# Designing a nanobody against a Paenibacillus MpsC domain protein

The target is the Na+-translocating membrane potential-generating system MpsC domain-containing protein from Paenibacillus.

Target sequence: MICLTVNSLLSSNEFKKRLSRCYNEVHRELYGVGVTQLRIDAAGESMILFLVKHQRVTALRALEENYPELKQSVDAALHQEFKRIFRKKLADELDLPVTGVLRDYDPGTGWASTIIISE

Starting nanobody, numbered sequentially along its chain: EVQLVESGGGVVQPGRSLRLSCAASGFILPNYMMHWVRQAPGKGLEWIGNILKDGLIHYNPSLKSLVTISRDDSTNTLYLQMNSLRAEDTAIYYCARRDSDTSPTGFSYWGKGTLVTVSS

Predicted starting complex, target first:
Amino acid sequence: MICLTVNSLLSSNEFKKRLSRCYNEVHRELYGVGVTQLRIDAAGESMILFLVKHQRVTALRALEENYPELKQSVDAALHQEFKRIFRKKLADELDLPVTGVLRDYDPGTGWASTIIISE
Amino acid sequence: EVQLVESGGGVVQPGRSLRLSCAASGFILPNYMMHWVRQAPGKGLEWIGNILKDGLIHYNPSLKSLVTISRDDSTNTLYLQMNSLRAEDTAIYYCARRDSDTSPTGFSYWGKGTLVTVSS
């Protein structure tokens, strides 16, 4: 069975809008807010990069100074949940089979990155 | 009980147009992602295109200028319009339903297919 490539899918602005919607729905579910100015680009033929700069949500900032081990555990859990829910949403709503998800946030700069791999 | 029945195939001359139908029963068509695929004699399956639950449509790039997918919710029917038919479009055409929670990489239900023969 032959599916569309990532490059073919991302040539459509309508598909990018749906990707952005999926991302923001998951982010709102887990962090209570969406993001703005989310950048979505193809990387090669099988990867999609999601990139955005935003402040850490207020509740998580409250943990940074006094509860660093709890903060690390909460961050790890939220990242795992984001990956799980996002993968399912992309498959269910966009017919996009995801074989890998990488996600990181740099609190010093505010950059959040997510890379999905669809092979 | 889920059923998909394709119709509208037959013998057509090159250059002509043909519209195939896929009558769905046992489910509400817009609630699922639907696909058209075809199999030419002696060949493997070729994906033609899909329609997502929200109505967004994608086509195989090699067929994009020749085909149009549409859906009629009032008759629960999926359509494939084919234009400028060529001999290489001779194939059995299938509609298929993808259920992401039971078949994330494949199709859960297929029709029996309808044969289109393009003869010069």

Every structure and outcome here is computed rather than measured, with each effect judged by comparing how predicted interfaces score.

## Candidate 1: L56Q

The starting design is the first reference, and the change replaces its CDR2 residue Leu56 with glutamine. The model cannot place the starting nanobody reliably, so the leucine's partners are unknown. Predicted affinity is lower. The candidate's placement is also uncertain, leaving no contacts to explain the loss.

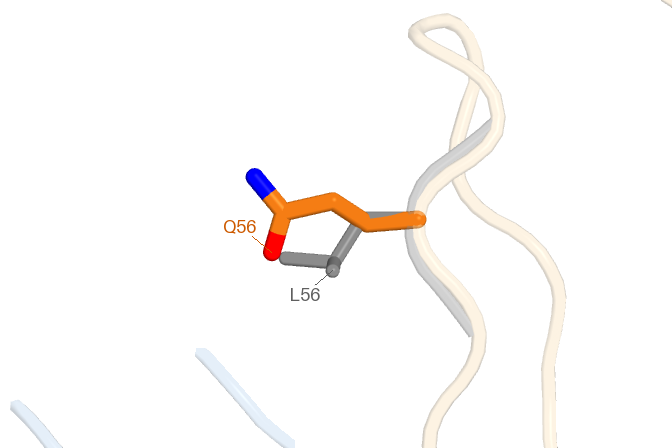
L56Q, with the old binder overlaid on the new pose, the old side chain gray and the new one orange; target residues, blue in close-ups, are too distant to appear. Only one of the repeated predictions is pictured each time, with dashes for its possible hydrogen bonds; only those that persist from model to model count as bonds in the text.

## Candidate 2: L56G

The same binder leucine, still without known partners, becomes glycine. Computed binding goes down, and no dependable pose emerges. Both replacements remove a hydrophobic side chain, which suggests that leucine contributes something useful.

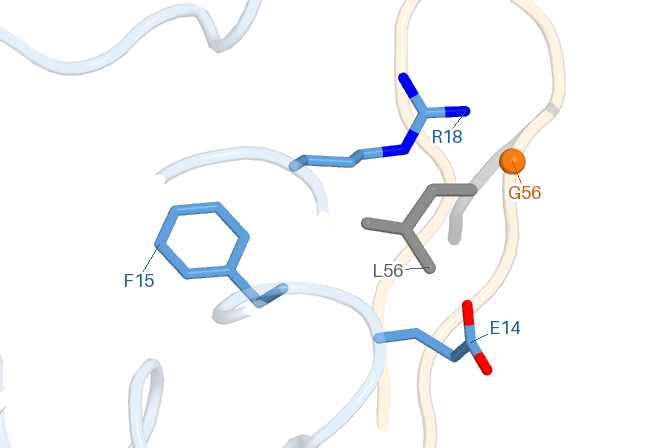
L56G beside target Glu14, Phe15 and Arg18.

## Candidate 3: Y59N

Asparagine replaces CDR2 Tyr59, whose contacts are likewise unknown. This candidate is superior by the score and becomes the reference. The complex can now be interpreted, yet Asn59 only grazes target Leu4. So little contact does not explain the gain; removing the bulky ring may help neighboring residues settle against the target.

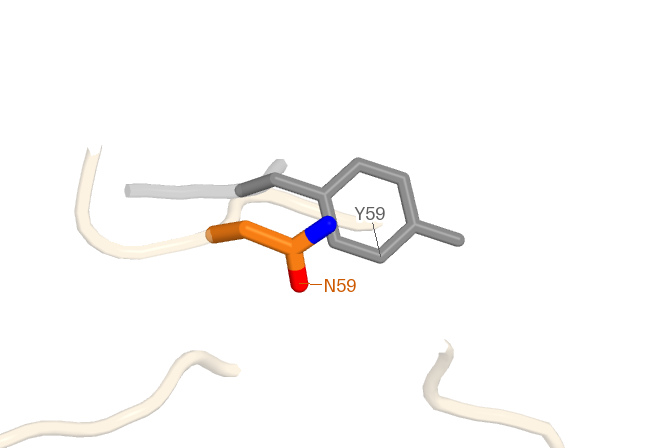
Y59N, with no target residue near enough to be drawn.

## Candidate 4: R98W and P104L

Both changes fall in CDR3, where Arg98 forms a salt bridge with target Asp95 and Pro104 has no consistent partner. Predicted binding is greatly reduced, and the nanobody no longer has a reliable placement. Loss of the charge pair is a plausible cause, but this candidate cannot separate the two changes.

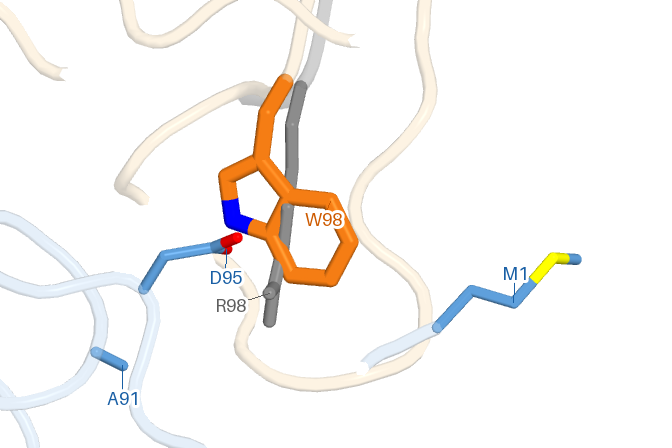
R98W overlaid on the earlier design's pose, with target Met1, Ala91 and Asp95.

## Candidate 5: R98W

Here binder Arg98, the partner of target Asp95, becomes tryptophan on its own. The change is predicted to be strongly deleterious, and the pose is again uncertain. R98W is therefore enough to cause a large loss, probably because a bulky neutral ring cannot replace a positive charge beside a carboxylate. The effect of P104L remains open.

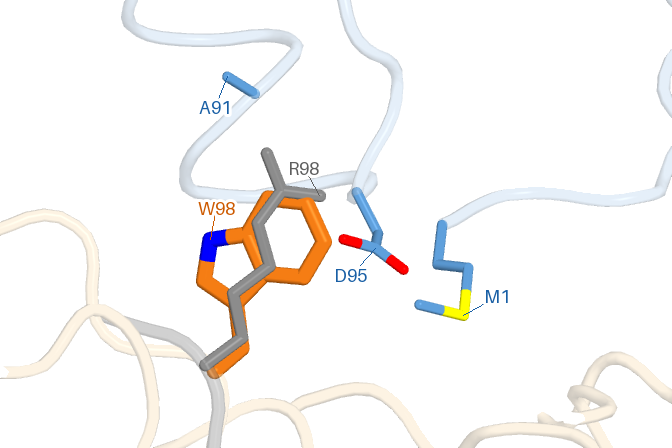
R98W alone, overlaid on the earlier pose beside target Met1, Ala91 and Asp95.

## Candidate 6: L52Y

Leu52 in CDR2, which rests against target Leu94, becomes tyrosine. Computed binding goes down sharply, leaving no trustworthy pose. The longer, rigid side chain and its polar hydroxyl may not fit where two leucines meet.

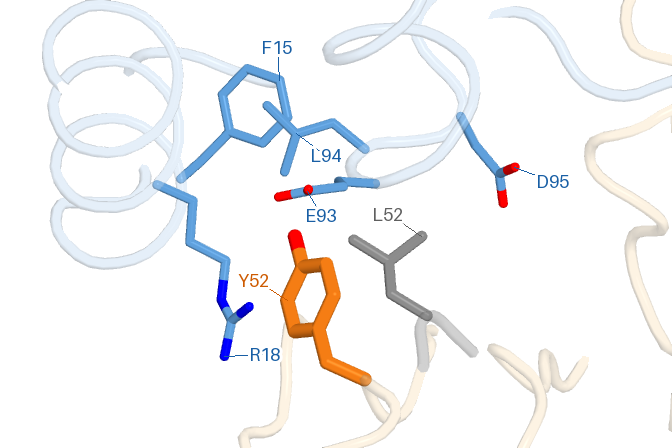
L52Y among target Phe15, Arg18, Glu93, Leu94 and Asp95.

## Candidate 7: M33S and H58V

Two binder side chains shrink. In the reference, CDR1 Met33 lies against target Asp92 and Asp95, while CDR2 His58 contacts target Leu4, Leu9 and Phe15. Predicted affinity is higher, and both changes are carried forward.

The pose shifts. Ser33 keeps contact with target Asp95, and Val58 meets target Leu9, Ser12 and Phe15. Binder Leu45, Leu52 and Pro61 gain contacts with target Ile2, Phe15 and Ser8, respectively. In exchange, binder Asn50 loses its hydrogen bond to target Asp95, and binder Asp54 loses its packing against target Arg18 and its salt bridge to target Arg21. Better hydrophobic packing may outweigh these losses, though neither change can take the credit alone.

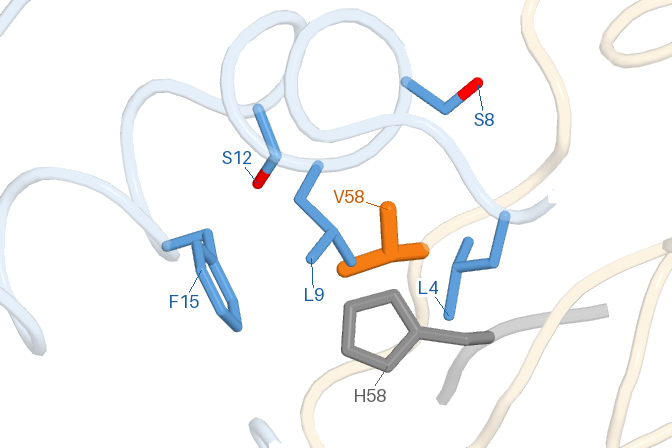
H58V with target Leu4, Ser8, Leu9, Ser12 and Phe15.

## Candidate 8: L56V and S103A

Valine replaces binder Leu56, now seen against target Glu14, Phe15 and Arg18, and alanine replaces CDR3 Ser103, which skims target Pro97. The pair is far inferior by the score, and its placement is unreliable. Valine may be too short to reach across the target helix, although S103A could also contribute.

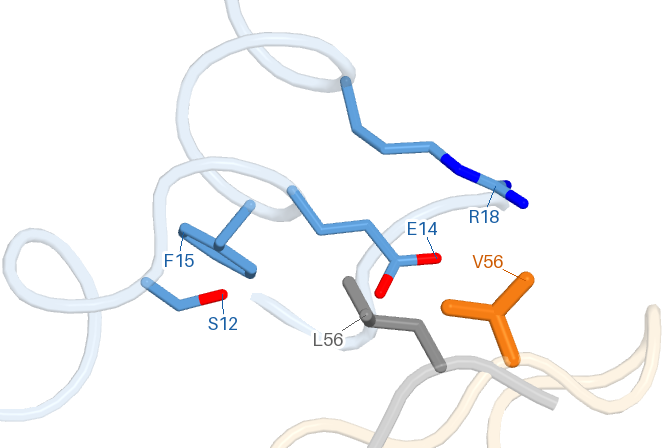
L56V with target Ser12, Glu14, Phe15 and Arg18.

## Candidate 9: P104L

Binder Pro104, now in faint contact with target Pro97 and Glu119, becomes leucine, this time with Arg98 intact. Predicted binding is greatly improved, making this the new reference.

Leu104 nestles against target Leu4, Thr5, Val6 and Pro97, and binder Thr105 also reaches target Leu4. Binder Asp101 no longer sits near the like charge of target Asp92, while binder Pro61 loses target Ser8. The likely benefit is that leucine covers a largely nonpolar patch that proline hardly reaches. Candidate 4 shows how a useful change can go unnoticed beside a harmful one.

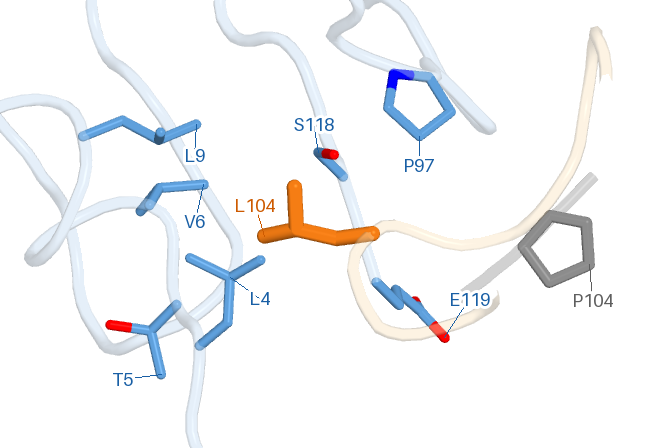
P104L, with the old binder overlaid on the new pose, among target Leu4, Thr5, Val6, Leu9, Pro97, Ser118 and Glu119.

## Candidate 10: S103I

Isoleucine replaces binder Ser103, which only brushes target Pro97 and Glu119. Computed binding goes down. Ile103 makes glancing contact with target Pro97, Val98 and Thr99, while binder Leu104 loses target Leu4, Thr5 and Val6. The added bulk seems to pull the loop off that patch, a cost that new contacts at binder Pro61 and Thr105 do not repay.

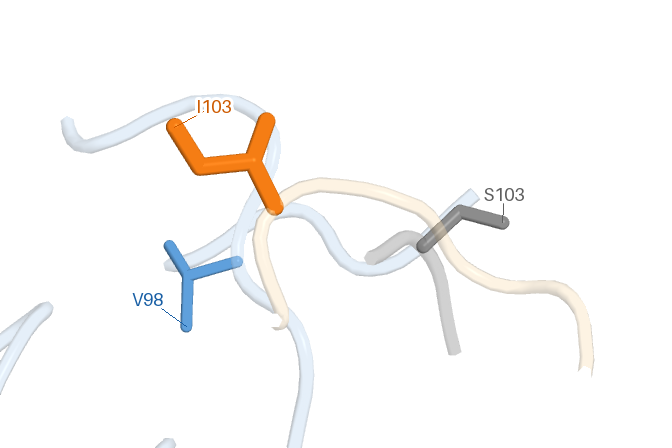
S103I near target Val98, with the old binder overlaid on the new pose.

## Candidate 11: S33G and R98Q

Both changes affect partners of target Asp95. Binder Ser33 rests against it, while binder Arg98 forms the salt bridge and also lies against target Pro97. Predicted affinity is much lower.

Gly33 and Gln98 retain only marginal contact, and binder His35 loses its hydrogen bond to Asp95. Binder Lys53 gains a salt bridge and a backbone hydrogen bond to that aspartate, apparently without making up the difference. The arrangement around Asp95 probably matters as well as the charge, though each change's share is unknown.

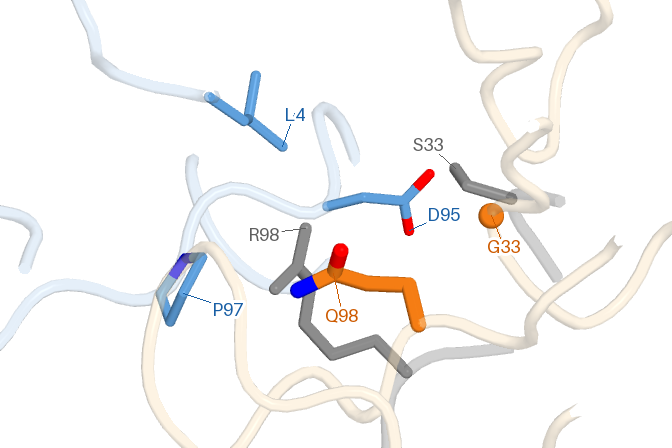
R98Q and S33G with target Leu4, Asp95 and Pro97.

## Candidate 12: L56T and T105L

Binder Leu56, which spans target Glu14, Phe15 and Arg18, becomes threonine. CDR3 Thr105, which contacts target Met1, Ile2 and Leu4, becomes leucine. Together they are predicted to be strongly deleterious.

Thr56 loses Phe15 and scarcely reaches its other partners, Leu105 loses Met1, and binder Leu104 loses target Val6. Thinner packing at either site could be responsible, despite gains that include a backbone hydrogen bond between binder Leu45 and target Ile2.

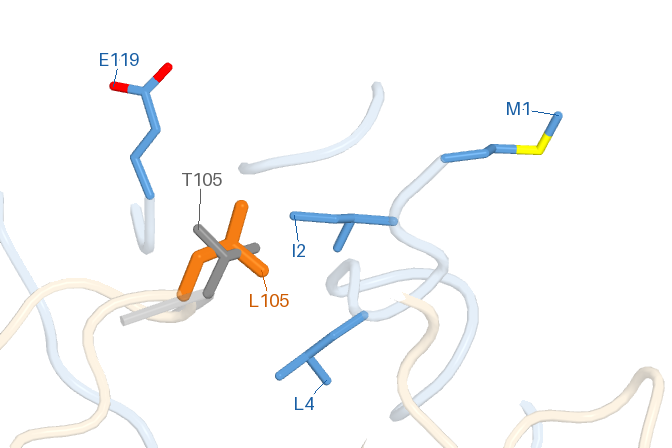
T105L with target Met1, Ile2, Leu4 and Glu119.

## Candidate 13: L56D

Aspartate takes the place of binder Leu56 against target Glu14, Phe15 and Arg18. Computed binding goes down steeply. Asp56 forms a salt bridge with Arg18, but the leucine's packing disappears. Binder Trp47, Leu52 and Val58 also lose target Ser8, Phe15 and Ser12, respectively. Despite its charged residues, this site appears to need nonpolar cover over Phe15 more than another charge pair.

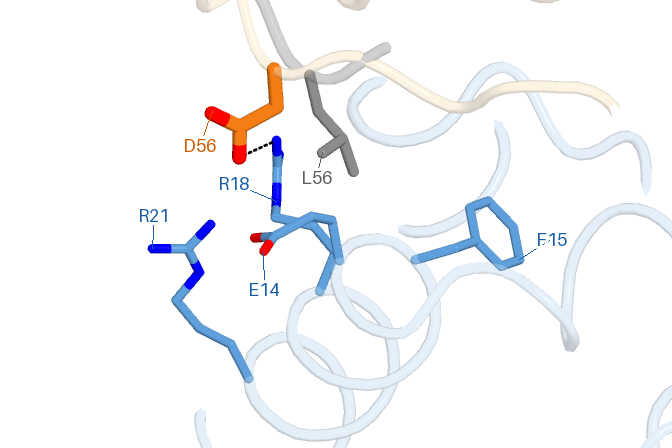
L56D with target Glu14, Phe15, Arg18 and Arg21.

## Candidate 14: D54T and T102V

CDR2 Asp54, which in the current reference forms a salt bridge with target Arg18, becomes threonine. CDR3 Thr102, lightly touching target Pro97, becomes valine. By the score, the candidate is far inferior.

Thr54 offers Arg18 a hydrogen bond instead, and Val102 remains peripheral. Binder His35 loses its hydrogen bond to target Asp95, binder Leu104 loses target Val6, and binder Trp47 trades target Leu9 for Ile2. The missing charge may matter, but so may a disturbance of CDR3.

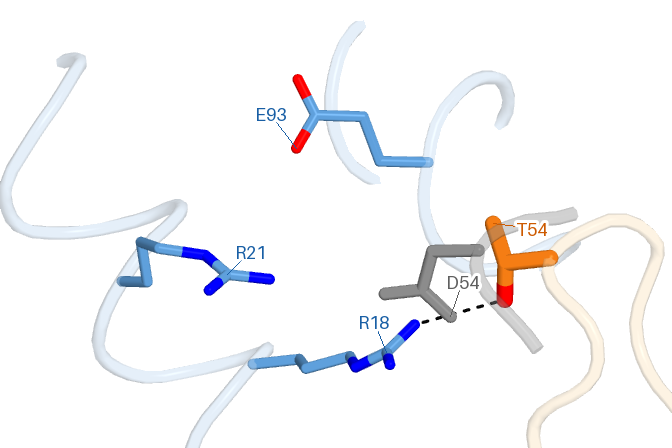
D54T with target Arg18, Arg21 and Glu93.

## Candidate 15: R98L and F107L

Leucines replace two CDR3 residues: Arg98, which engages target Asp95 and Pro97, and Phe107, which lies against target Ile2. Predicted binding is severely reduced, with no reliable pose to inspect. The result fits a need for the Arg98 salt bridge, as in earlier candidates, while the role of F107L is unresolved.

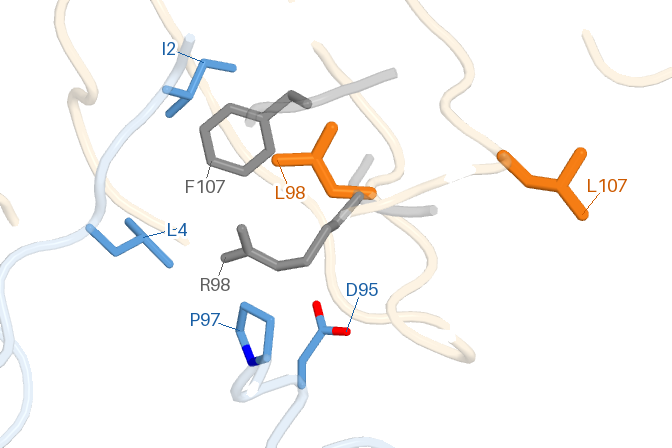
R98L and F107L with target Ile2, Leu4, Asp95 and Pro97.

## Candidate 16: L104A

Binder Leu104, covering target Leu4, Thr5, Val6 and Pro97, is trimmed to alanine. Predicted affinity is lower. Ala104 merely grazes Pro97, and binder Thr105 loses target Leu4. This suggests that leucine's benefit depends on its reach, beyond any effect of removing proline's backbone constraint.

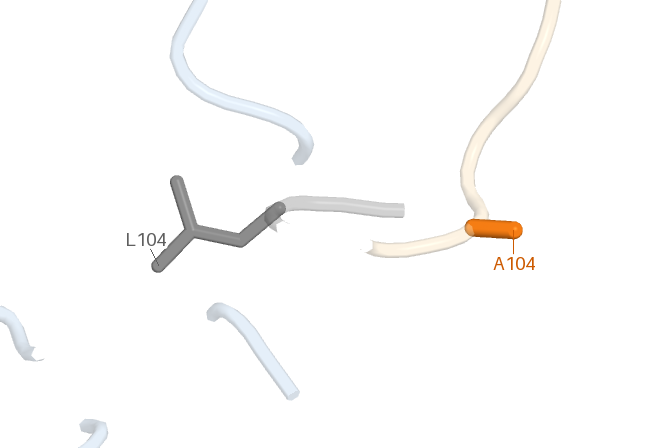
L104A, with the old binder overlaid on the new pose and no target residue within drawing range.

## Candidate 17: L56W and S103W

Tryptophans replace binder Leu56, against target Glu14, Phe15 and Arg18, and binder Ser103, at the edge of target Pro97 and Glu119. Computed binding goes down by a wide margin, and the model cannot settle on a placement. Either ring might crowd the interface, but there are no dependable contacts to show which.

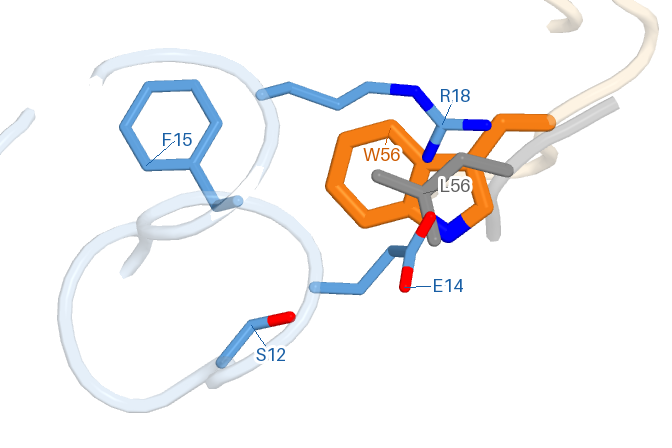
L56W with target Ser12, Glu14, Phe15 and Arg18.

## Candidate 18: L104D

Aspartate replaces binder Leu104 at the patch formed by target Leu4, Thr5, Val6 and Pro97. The change is predicted to be deleterious. Asp104 keeps only a faint contact with Pro97, and binder Thr105 exchanges target Leu4 for Pro97 and Glu119. The resemblance to alanine points to lost hydrophobic packing as the likely cause.

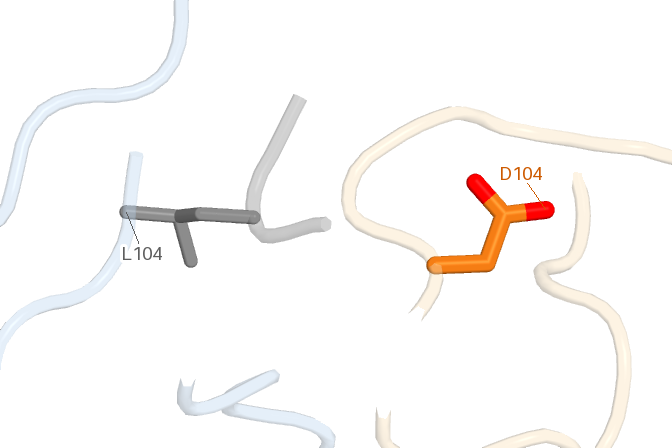
L104D, with the old binder overlaid on the new pose and no target residue close enough to show.

## The final design

Candidate 9 is the best overall. It carries M33S, H58V, Y59N and P104L, has a confidently modelled interface, and has far higher predicted affinity than the start.

Final sequence: EVQLVESGGGVVQPGRSLRLSCAASGFILPNYSMHWVRQAPGKGLEWIGNILKDGLIVNNPSLKSLVTISRDDSTNTLYLQMNSLRAEDTAIYYCARRDSDTSLTGFSYWGKGTLVTVSS

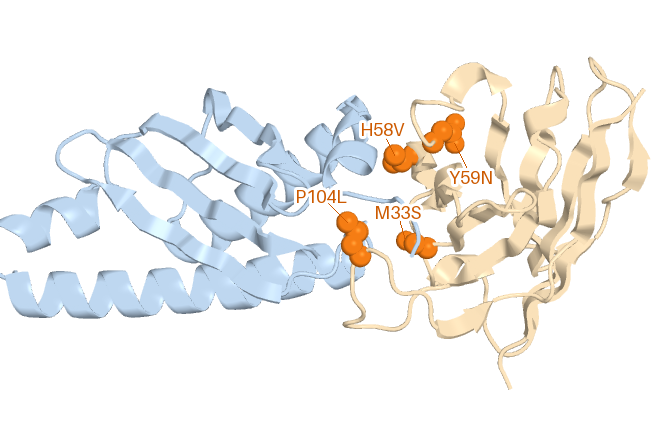
The final complex, with the target pale blue, the binder pale orange and side chains that differ from the start as orange spheres.

## What this target wants from a binder

The predictions favor hydrophobic cover over the target's N-terminal region. Binder position 104 does best with leucine, which reaches target Leu4, Thr5, Val6 and Pro97. Binder Thr105 and Phe107 join framework Val37, Leu45 and Trp110 around target Ile2, while framework Trp47 meets target Leu4, Ser8 and Leu9. These framework positions are untested.

Around target Phe15, the favored design uses moderately sized aliphatic side chains: binder Leu52, Leu56 and Val58. Nearby, binder position 59 does better with asparagine than tyrosine, for reasons the contacts leave unclear.

The predictions also favor keeping the polar anchors. Binder Arg98 pairs with target Asp95, supported by binder His35 and Ser33. Binder Asp54 pairs with target Arg18, and binder Lys53 hydrogen-bonds to the backbone of target Asp92.

On the binder, the predictions argue against replacing Arg98 or Leu56, putting tyrosine at 52, adding bulk at 103, or using a short or acidic side chain at 104. The case for keeping Ser33, Asp54, Thr105 and Phe107 is less certain, because each is changed only alongside another residue.